# Antibody Fv mutants against a Thomasclavelia PLP phosphatase

A loop aspartate, ringed by polar VH side chains, stood out at this site on pyridoxal phosphate (PLP) phosphatase from Thomasclavelia. All structures and binding effects here were computed, not measured.

Target: MQIIGSDFDGTITTNKVILPETRKQIKQFRDAGNIFIIVTERSPQKFKDGIKKYDIDFFDYVICANGAVTLDQQLKVIIK

Starting Fv: VH: QVQLVQSGAEVKKPGASVKVSCKASGYTFTRHRIHWVRQAPGQGLEWMGYINILTGNIKYNEKFKGKATMTSDTSASTAYMELSSLRSDDTAVYYCARDGSYSDALGYWGQGTTVTVSS VL: DIVMTQSPSTLSASVGDRVTITCKASQSVNDMLAWYQQKPGKAPKLLISDASRLQSGVPSRFSGSGSGTEFTLTISSLQPDDFATYFCQQSRSYPSTFGQGTKLEIK

In silico complex, binder last:
Amino acid sequence: MQIIGSDFDGTITTNKVILPETRKQIKQFRDAGNIFIIVTERSPQKFKDGIKKYDIDFFDYVICANGAVTLDQQLKVIIK
Amino acid sequence: QVQLVQSGAEVKKPGASVKVSCKASGYTFTRHRIHWVRQAPGQGLEWMGYINILTGNIKYNEKFKGKATMTSDTSASTAYMELSSLRSDDTAVYYCARDGSYSDALGYWGQGTTVTVSS
Amino acid sequence: DIVMTQSPSTLSASVGDRVTITCKASQSVNDMLAWYQQKPGKAPKLLISDASRLQSGVPSRFSGSGSGTEFTLTISSLQPDDFATYFCQQSRSYPSTFGQGTKLEIK
């Protein structure tokens, strides 16, 4: 089992879009039993706005506000 | 084991509405999108769109905007598609389907719901 | 929209034949191409994802190849259970689109 954290803005979103290939690679990583974590400086609310804007559903956890808040896949706070 | 079970066949008159349900089981409902696919009698498959259960976003095929309304009820693990202002050329089998874990190919399908529109 | 064109539209073949179905995309879909089998009155069944990835439980006589704009589904030795309609689907760009289908019939 591997765990990878990735930055949201500028890494997952390239030129303010999500490439179909990026979504596919992350799904394949997770299908192998690995954990994908989004790490972002965004607040929880700005992160929720971002996933709605880009239609993102391919993460296991999100570390928001540079480590201050952790959300699960259902966007519930699990660490504050 | 992943399963999608759709509501039963419907016979409607022109101008009516119909709401098809798709109950999901065997996986975490918010982790996958639900797609809807249409097949008119003797015809091929048409992708109608998806609903992203987590975000609530809907991607419609432009052809079906205004005709179809996709919704979900997460507490019931159920997706819905409503067709409005039915016409005879809306007669078709309507499938719900879920993406696979590996890619966005449609790995899991409901049994289909036949909607017949006749005067 | 990306148009997916299958050929042939109908294919007559005998048990034991090698058959090939082609799918062409109007724009590159990379490897984001799936093949489905559908029998009358049944939902489609995913055979191949990602152009060449055989799905669990699908017989090894099925194979897929291609990338970009041109894709092939091959059945190496046709069995009675293989007479059905086959569809390709691209999932790289929205709207996702299917080919028009290829009906594989007994000769």

Numbering is sequential along each chain. Binder residues carry VH or VL, while unprefixed ones, such as that aspartate, Asp55, are the target's. The reference was the best design so far, initially the starting Fv.

## VH Arg31Ser, VH Asp99Thr, VL Asn30Ser

These changes were expected to lower affinity. VH Ser31 traded a salt bridge with Asp60 for hydrogen bonds to Gln73 and Gln74. VH Thr99 lost the bridges to Arg23 and Lys27, and VL Ser30 the hydrogen bond to Glu21. Which loss mattered was unresolved.

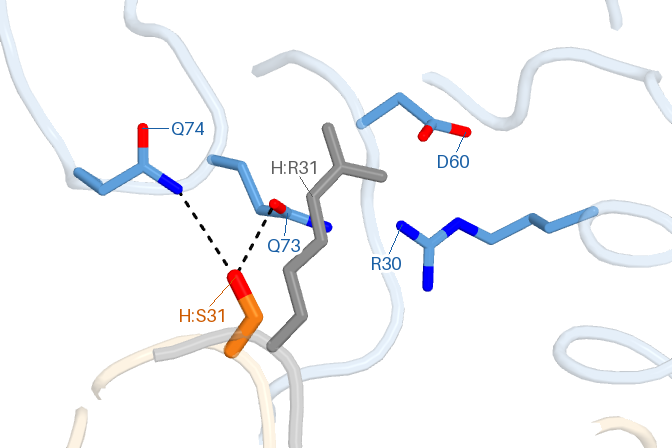
VH Arg31Ser, old side chain gray and new orange, with target Arg30, Asp60, Gln73 and Gln74 in blue. Only one of the repeated predictions is pictured each time, with dashes for its possible hydrogen bonds; the description keeps to bonds found in a majority of the models.

## VH Arg33Tyr, VH Ser103Gln

The computed verdict on this mutant was strongly detrimental, and no reliable pose emerged. VH Arg33 had bridged to Asp55 and Asp57, and the VH Ser103 backbone had hydrogen-bonded to Lys27. Neutral tyrosine plausibly left those carboxylates without a countercharge.

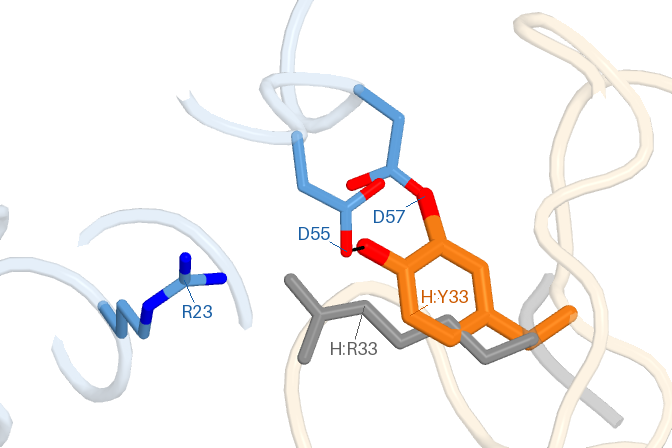
VH Arg33Tyr with target Arg23, Asp55 and Asp57.

## VH Thr55Val, VH Ser101His, VL Arg92Asn

The predicted hold after these changes was far looser, with the binder's placement uncertain. VH Thr55 had touched Ile51, Lys52 and Asp55, VH Ser101 had grazed Lys27 and Asp31, and VL Arg92 had rested on Pro20 while pairing with Glu21. No single cause could be isolated.

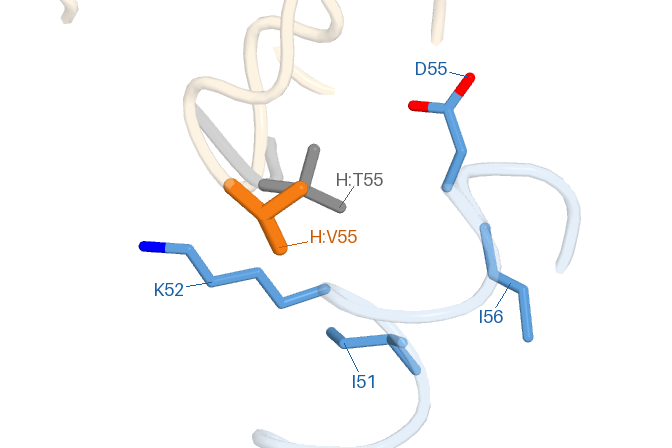
VH Thr55Val with target Ile51, Lys52 and Asp55.

## VH Arg33Trp, VH Asn57Asp

This pair was evaluated for binding, and the modelled call was highly unfavorable, without a dependable pose. Both original residues had bonded to Asp55. Removing a positive charge and adding a negative one beside that aspartate probably created repulsion.

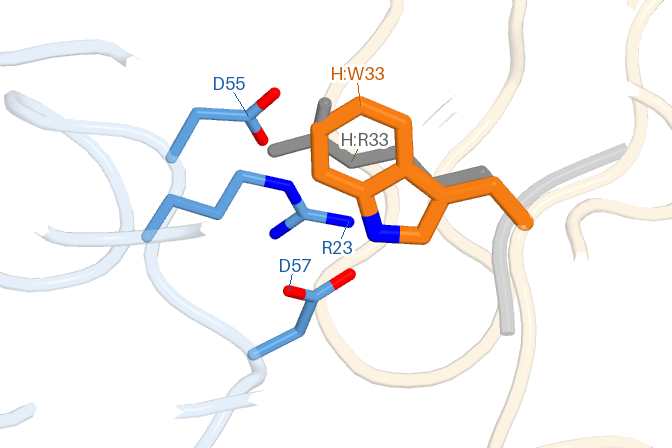
VH Arg33Trp laid onto the reference pose, with target Arg23, Asp55 and Asp57.

## VH Thr30His, VH Asn52Arg

With these changes, the target was predicted to find a much looser partner. No trustworthy complex formed in the model. VH Thr30 had only brushed Gln74, whereas VH Asn52 had hydrogen-bonded to Asp55 and Asp57. Despite its complementary charge, arginine may have been too long for that space.

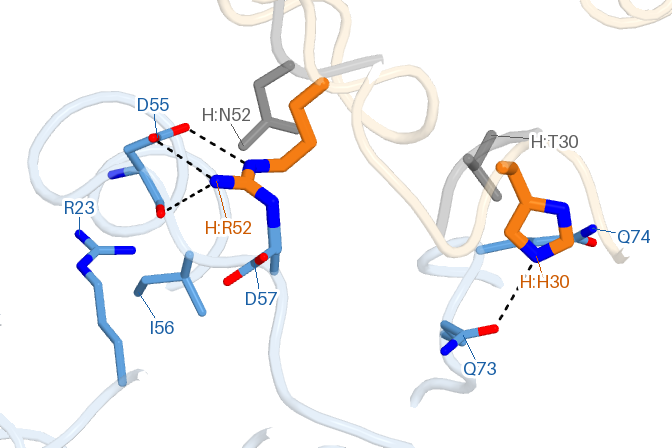
VH Asn52Arg and VH Thr30His with target Asp55, Asp57, Gln73 and Gln74.

## VH Thr55Val, VL Met32Phe

These changes were expected to raise affinity, and both entered the reference. VH Val55 gave up contact with Asp55 but stayed against Ile51 and Lys52, adding a backbone hydrogen bond to the latter. VL Phe32 covered Glu21 as well as Pro20 and Lys24. Nearby, VH Asn52 exchanged its hydrogen bond to Asp57 for one to the Asp55 backbone. Better nonpolar packing, at either changed position or both, was a plausible explanation.

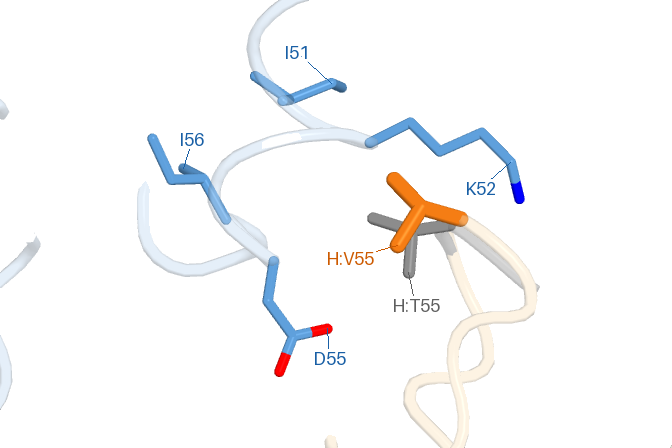
VH Thr55Val with target Ile51, Lys52 and Asp55.

## VH Leu54His, VH Tyr102Asp, VL Asp31Trp

The predicted verdict on this mutant was severely detrimental, and its pose was unresolved. VH Leu54 had lain against Asp57, Phe59 and Leu75, VH Tyr102 against Gln28 and target Asp31, and VL Asp31 had paired with Lys24. Both packing and charge pairing probably suffered.

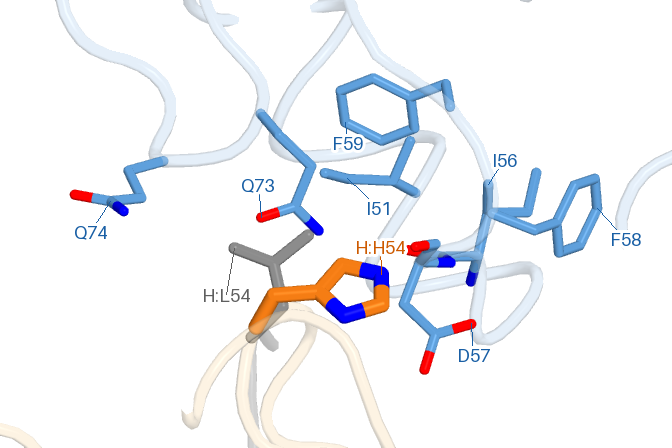
VH Leu54His laid onto the reference pose, with target Ile51, Asp57 and Phe59.

## VH Asn57Ser, VL Arg92His

The modelled effect of this pair was a looser hold. VH Ser57 still bonded to Asp55 but no longer to Lys52, perhaps because serine was too short to span the gap. VL His92 stayed on Pro20, with a hydrogen bond to Glu21 replacing the salt bridge.

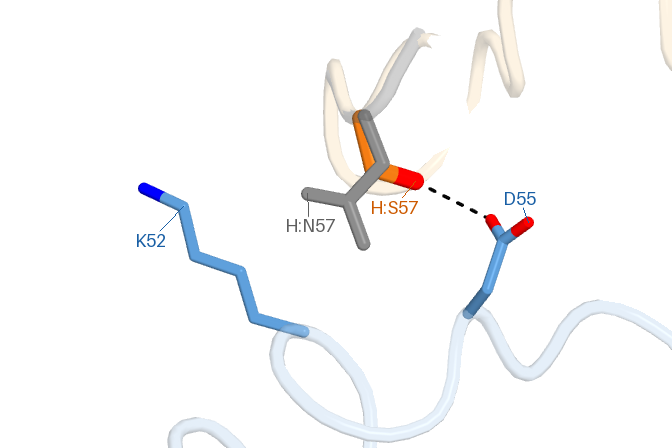
VH Asn57Ser with target Lys52 and Asp55.

## VL Phe32Met, VL Arg92Asn

On evaluation, the computed call for these changes was very unfavorable. VL Met32 touched only Pro20, where the ring had also reached Glu21 and Lys24. VL Asn92 kept no stable contact, whereas arginine and histidine had both rested on Pro20. Thinner coverage of this helix was the likely cost.

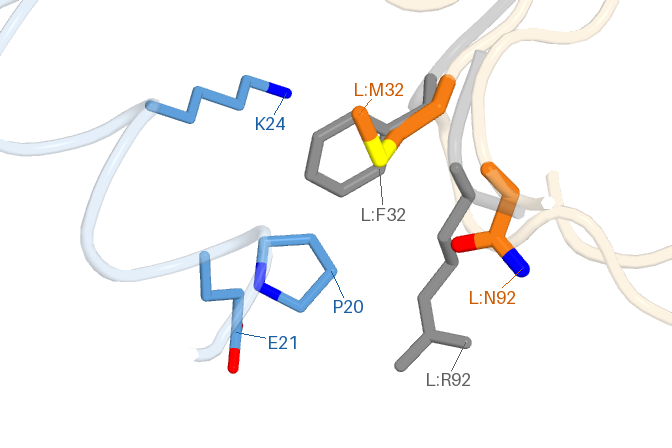
VL Phe32Met and VL Arg92Asn with target Pro20, Glu21 and Lys24.

## VH Arg33Gln, VH Asp104Tyr, VL Phe32Glu

An Fv carrying these changes was predicted to be a far looser partner and could not be placed reliably. It lacked the charges that had linked VH Arg33 to Asp55 and Asp57, and VH Asp104 to Arg23 and Lys27. VL Glu32 may also have repelled Glu21.

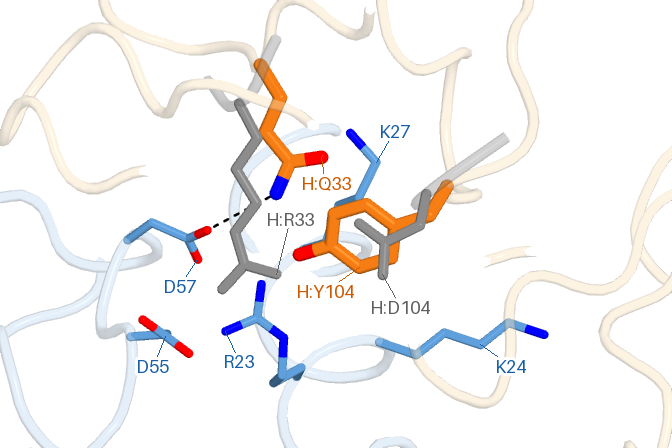
VH Asp104Tyr and VH Arg33Gln with target Arg23, Lys27, Asp55 and Asp57.

## VH Arg33Tyr, VH Leu54Val, VH Ser101Tyr

This combination was expected to lower affinity sharply, and it yielded no convincing pose. Valine shortened the side chain facing Phe59, and tyrosine added bulk where VH Ser101 had met target Asp31. Suspicion again fell on the loss of VH Arg33, though it was never changed alone.

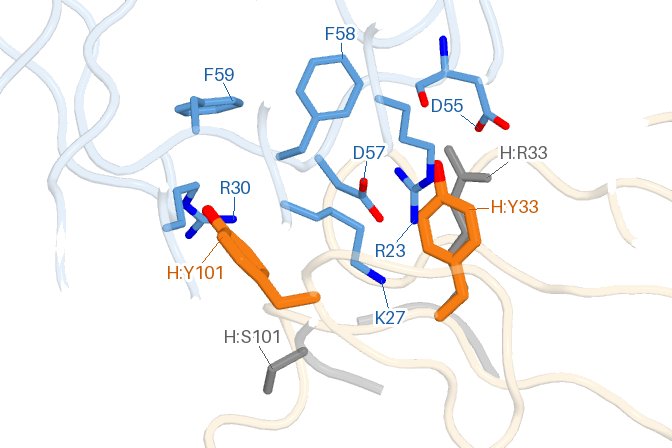
VH Arg33Tyr and VH Ser101Tyr laid onto the reference pose, with target Arg23, Lys27, Asp55 and Asp57.

## VH Val55Ile, VH Asn57Leu, VL Asn30Ser

The modelled verdict on this mutant was detrimental. VH Ile55 kept its packing and reached Asp55 but lost the backbone bond to Lys52. VH Leu57 merely leaned on Asp55, without asparagine's hydrogen bonds, and VL Ser30 let go of Glu21. Added hydrocarbon apparently did not repay the polar losses.

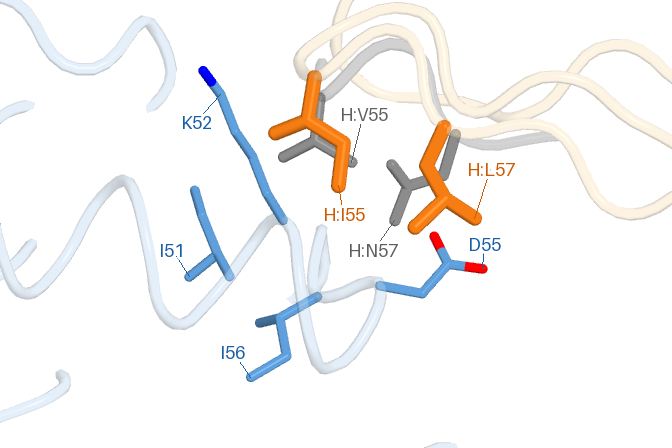
VH Val55Ile and VH Asn57Leu with target Ile51, Lys52 and Asp55.

## VH Asn57Tyr, VL Phe32Gln

The predicted hold with this pair was much looser, and the binding geometry was left undefined. Tyrosine may not have fitted where VH Asn57 had bonded to Lys52 and Asp55, and glutamine lacked the flat nonpolar face that had covered Pro20 and Lys24.

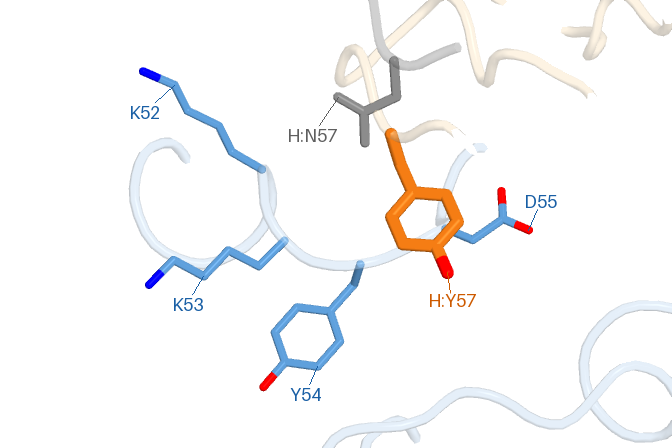
VH Asn57Tyr with target Lys52, Lys53, Tyr54 and Asp55.

## VH Asp104Leu, VL Phe32Glu

The computed call on this mutant's binding was strongly unfavorable, with no credible pose. Leucine could not replace the salt bridges from VH Asp104 to Arg23 and Lys27, and glutamate probably suited the surface around Pro20 and Glu21 less than the ring had.

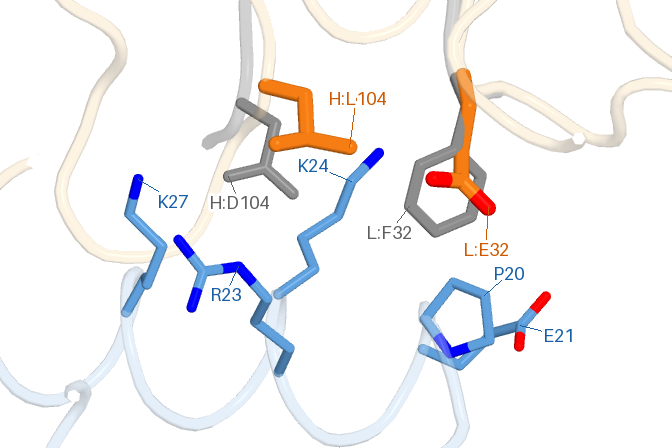
VL Phe32Glu and VH Asp104Leu laid onto the reference pose, with target Pro20, Glu21, Arg23, Lys24 and Lys27.

## VH His32Ala, VH Asp99Thr, VL Arg92Leu

With these changes, the target was predicted to find a tighter partner, and the mutant became the reference. VL Leu92 stayed on Pro20 without the Glu21 salt bridge, VH Thr99 gave up the bridges to Arg23 and Lys27, and VH Ala32, like histidine, only skimmed Asp57. VH Tyr102 gained backbone hydrogen bonds to Gln28 and target Asp31. These may have compensated, but the contacts did not fully explain the gain.

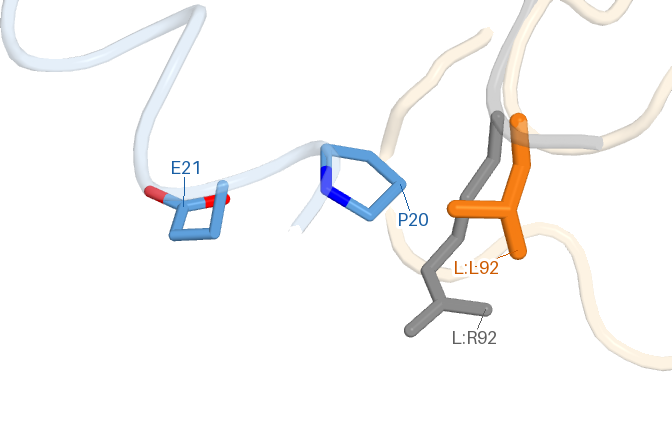
VL Arg92Leu with target Pro20 and Glu21.

## VH His32Ala, Thr55Val and Asp99Thr with VL Met32Phe and Arg92Leu

This design was the best overall, predicted to bind far better than the start.

Final Fv: VH: QVQLVQSGAEVKKPGASVKVSCKASGYTFTRARIHWVRQAPGQGLEWMGYINILVGNIKYNEKFKGKATMTSDTSASTAYMELSSLRSDDTAVYYCARTGSYSDALGYWGQGTTVTVSS VL: DIVMTQSPSTLSASVGDRVTITCKASQSVNDFLAWYQQKPGKAPKLLISDASRLQSGVPSRFSGSGSGTEFTLTISSLQPDDFATYFCQQSLSYPSTFGQGTKLEIK

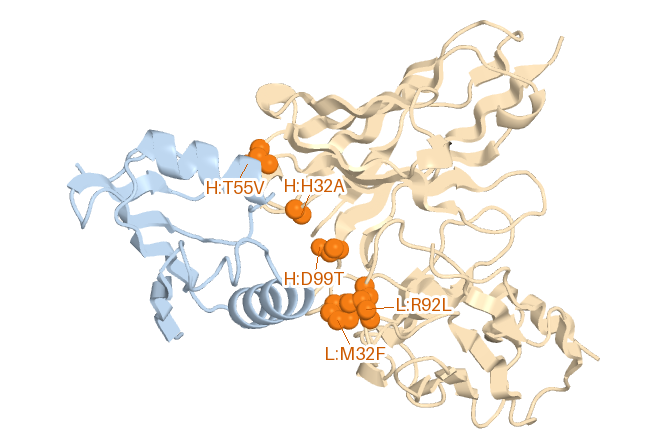
The final complex, target pale blue and binder pale orange, with side chains that differ from the start as orange spheres.

The predictions favored a positive charge at VH 33 and compact amides at VH 52 and VH 57 around Asp55 and Asp57, flanked by nonpolar VH Leu54 and VH Val55. Along the target's helix, they favored aspartate at VH 104 facing Arg23, aspartates at VL 31 and the untested VL 50 facing Lys24, and tyrosine at VH 102. Over Pro20, they preferred an aromatic ring at VL 32 and a side chain able to pack at VL 92, where charge was dispensable.

The predictions argued against replacing VH Arg33, VH Asn57 or VH Asp104, enlarging VH Asn52, making VL 32 polar, or placing asparagine at VL 92. Because every mutant combined changes, these preferences for single positions remained inferences.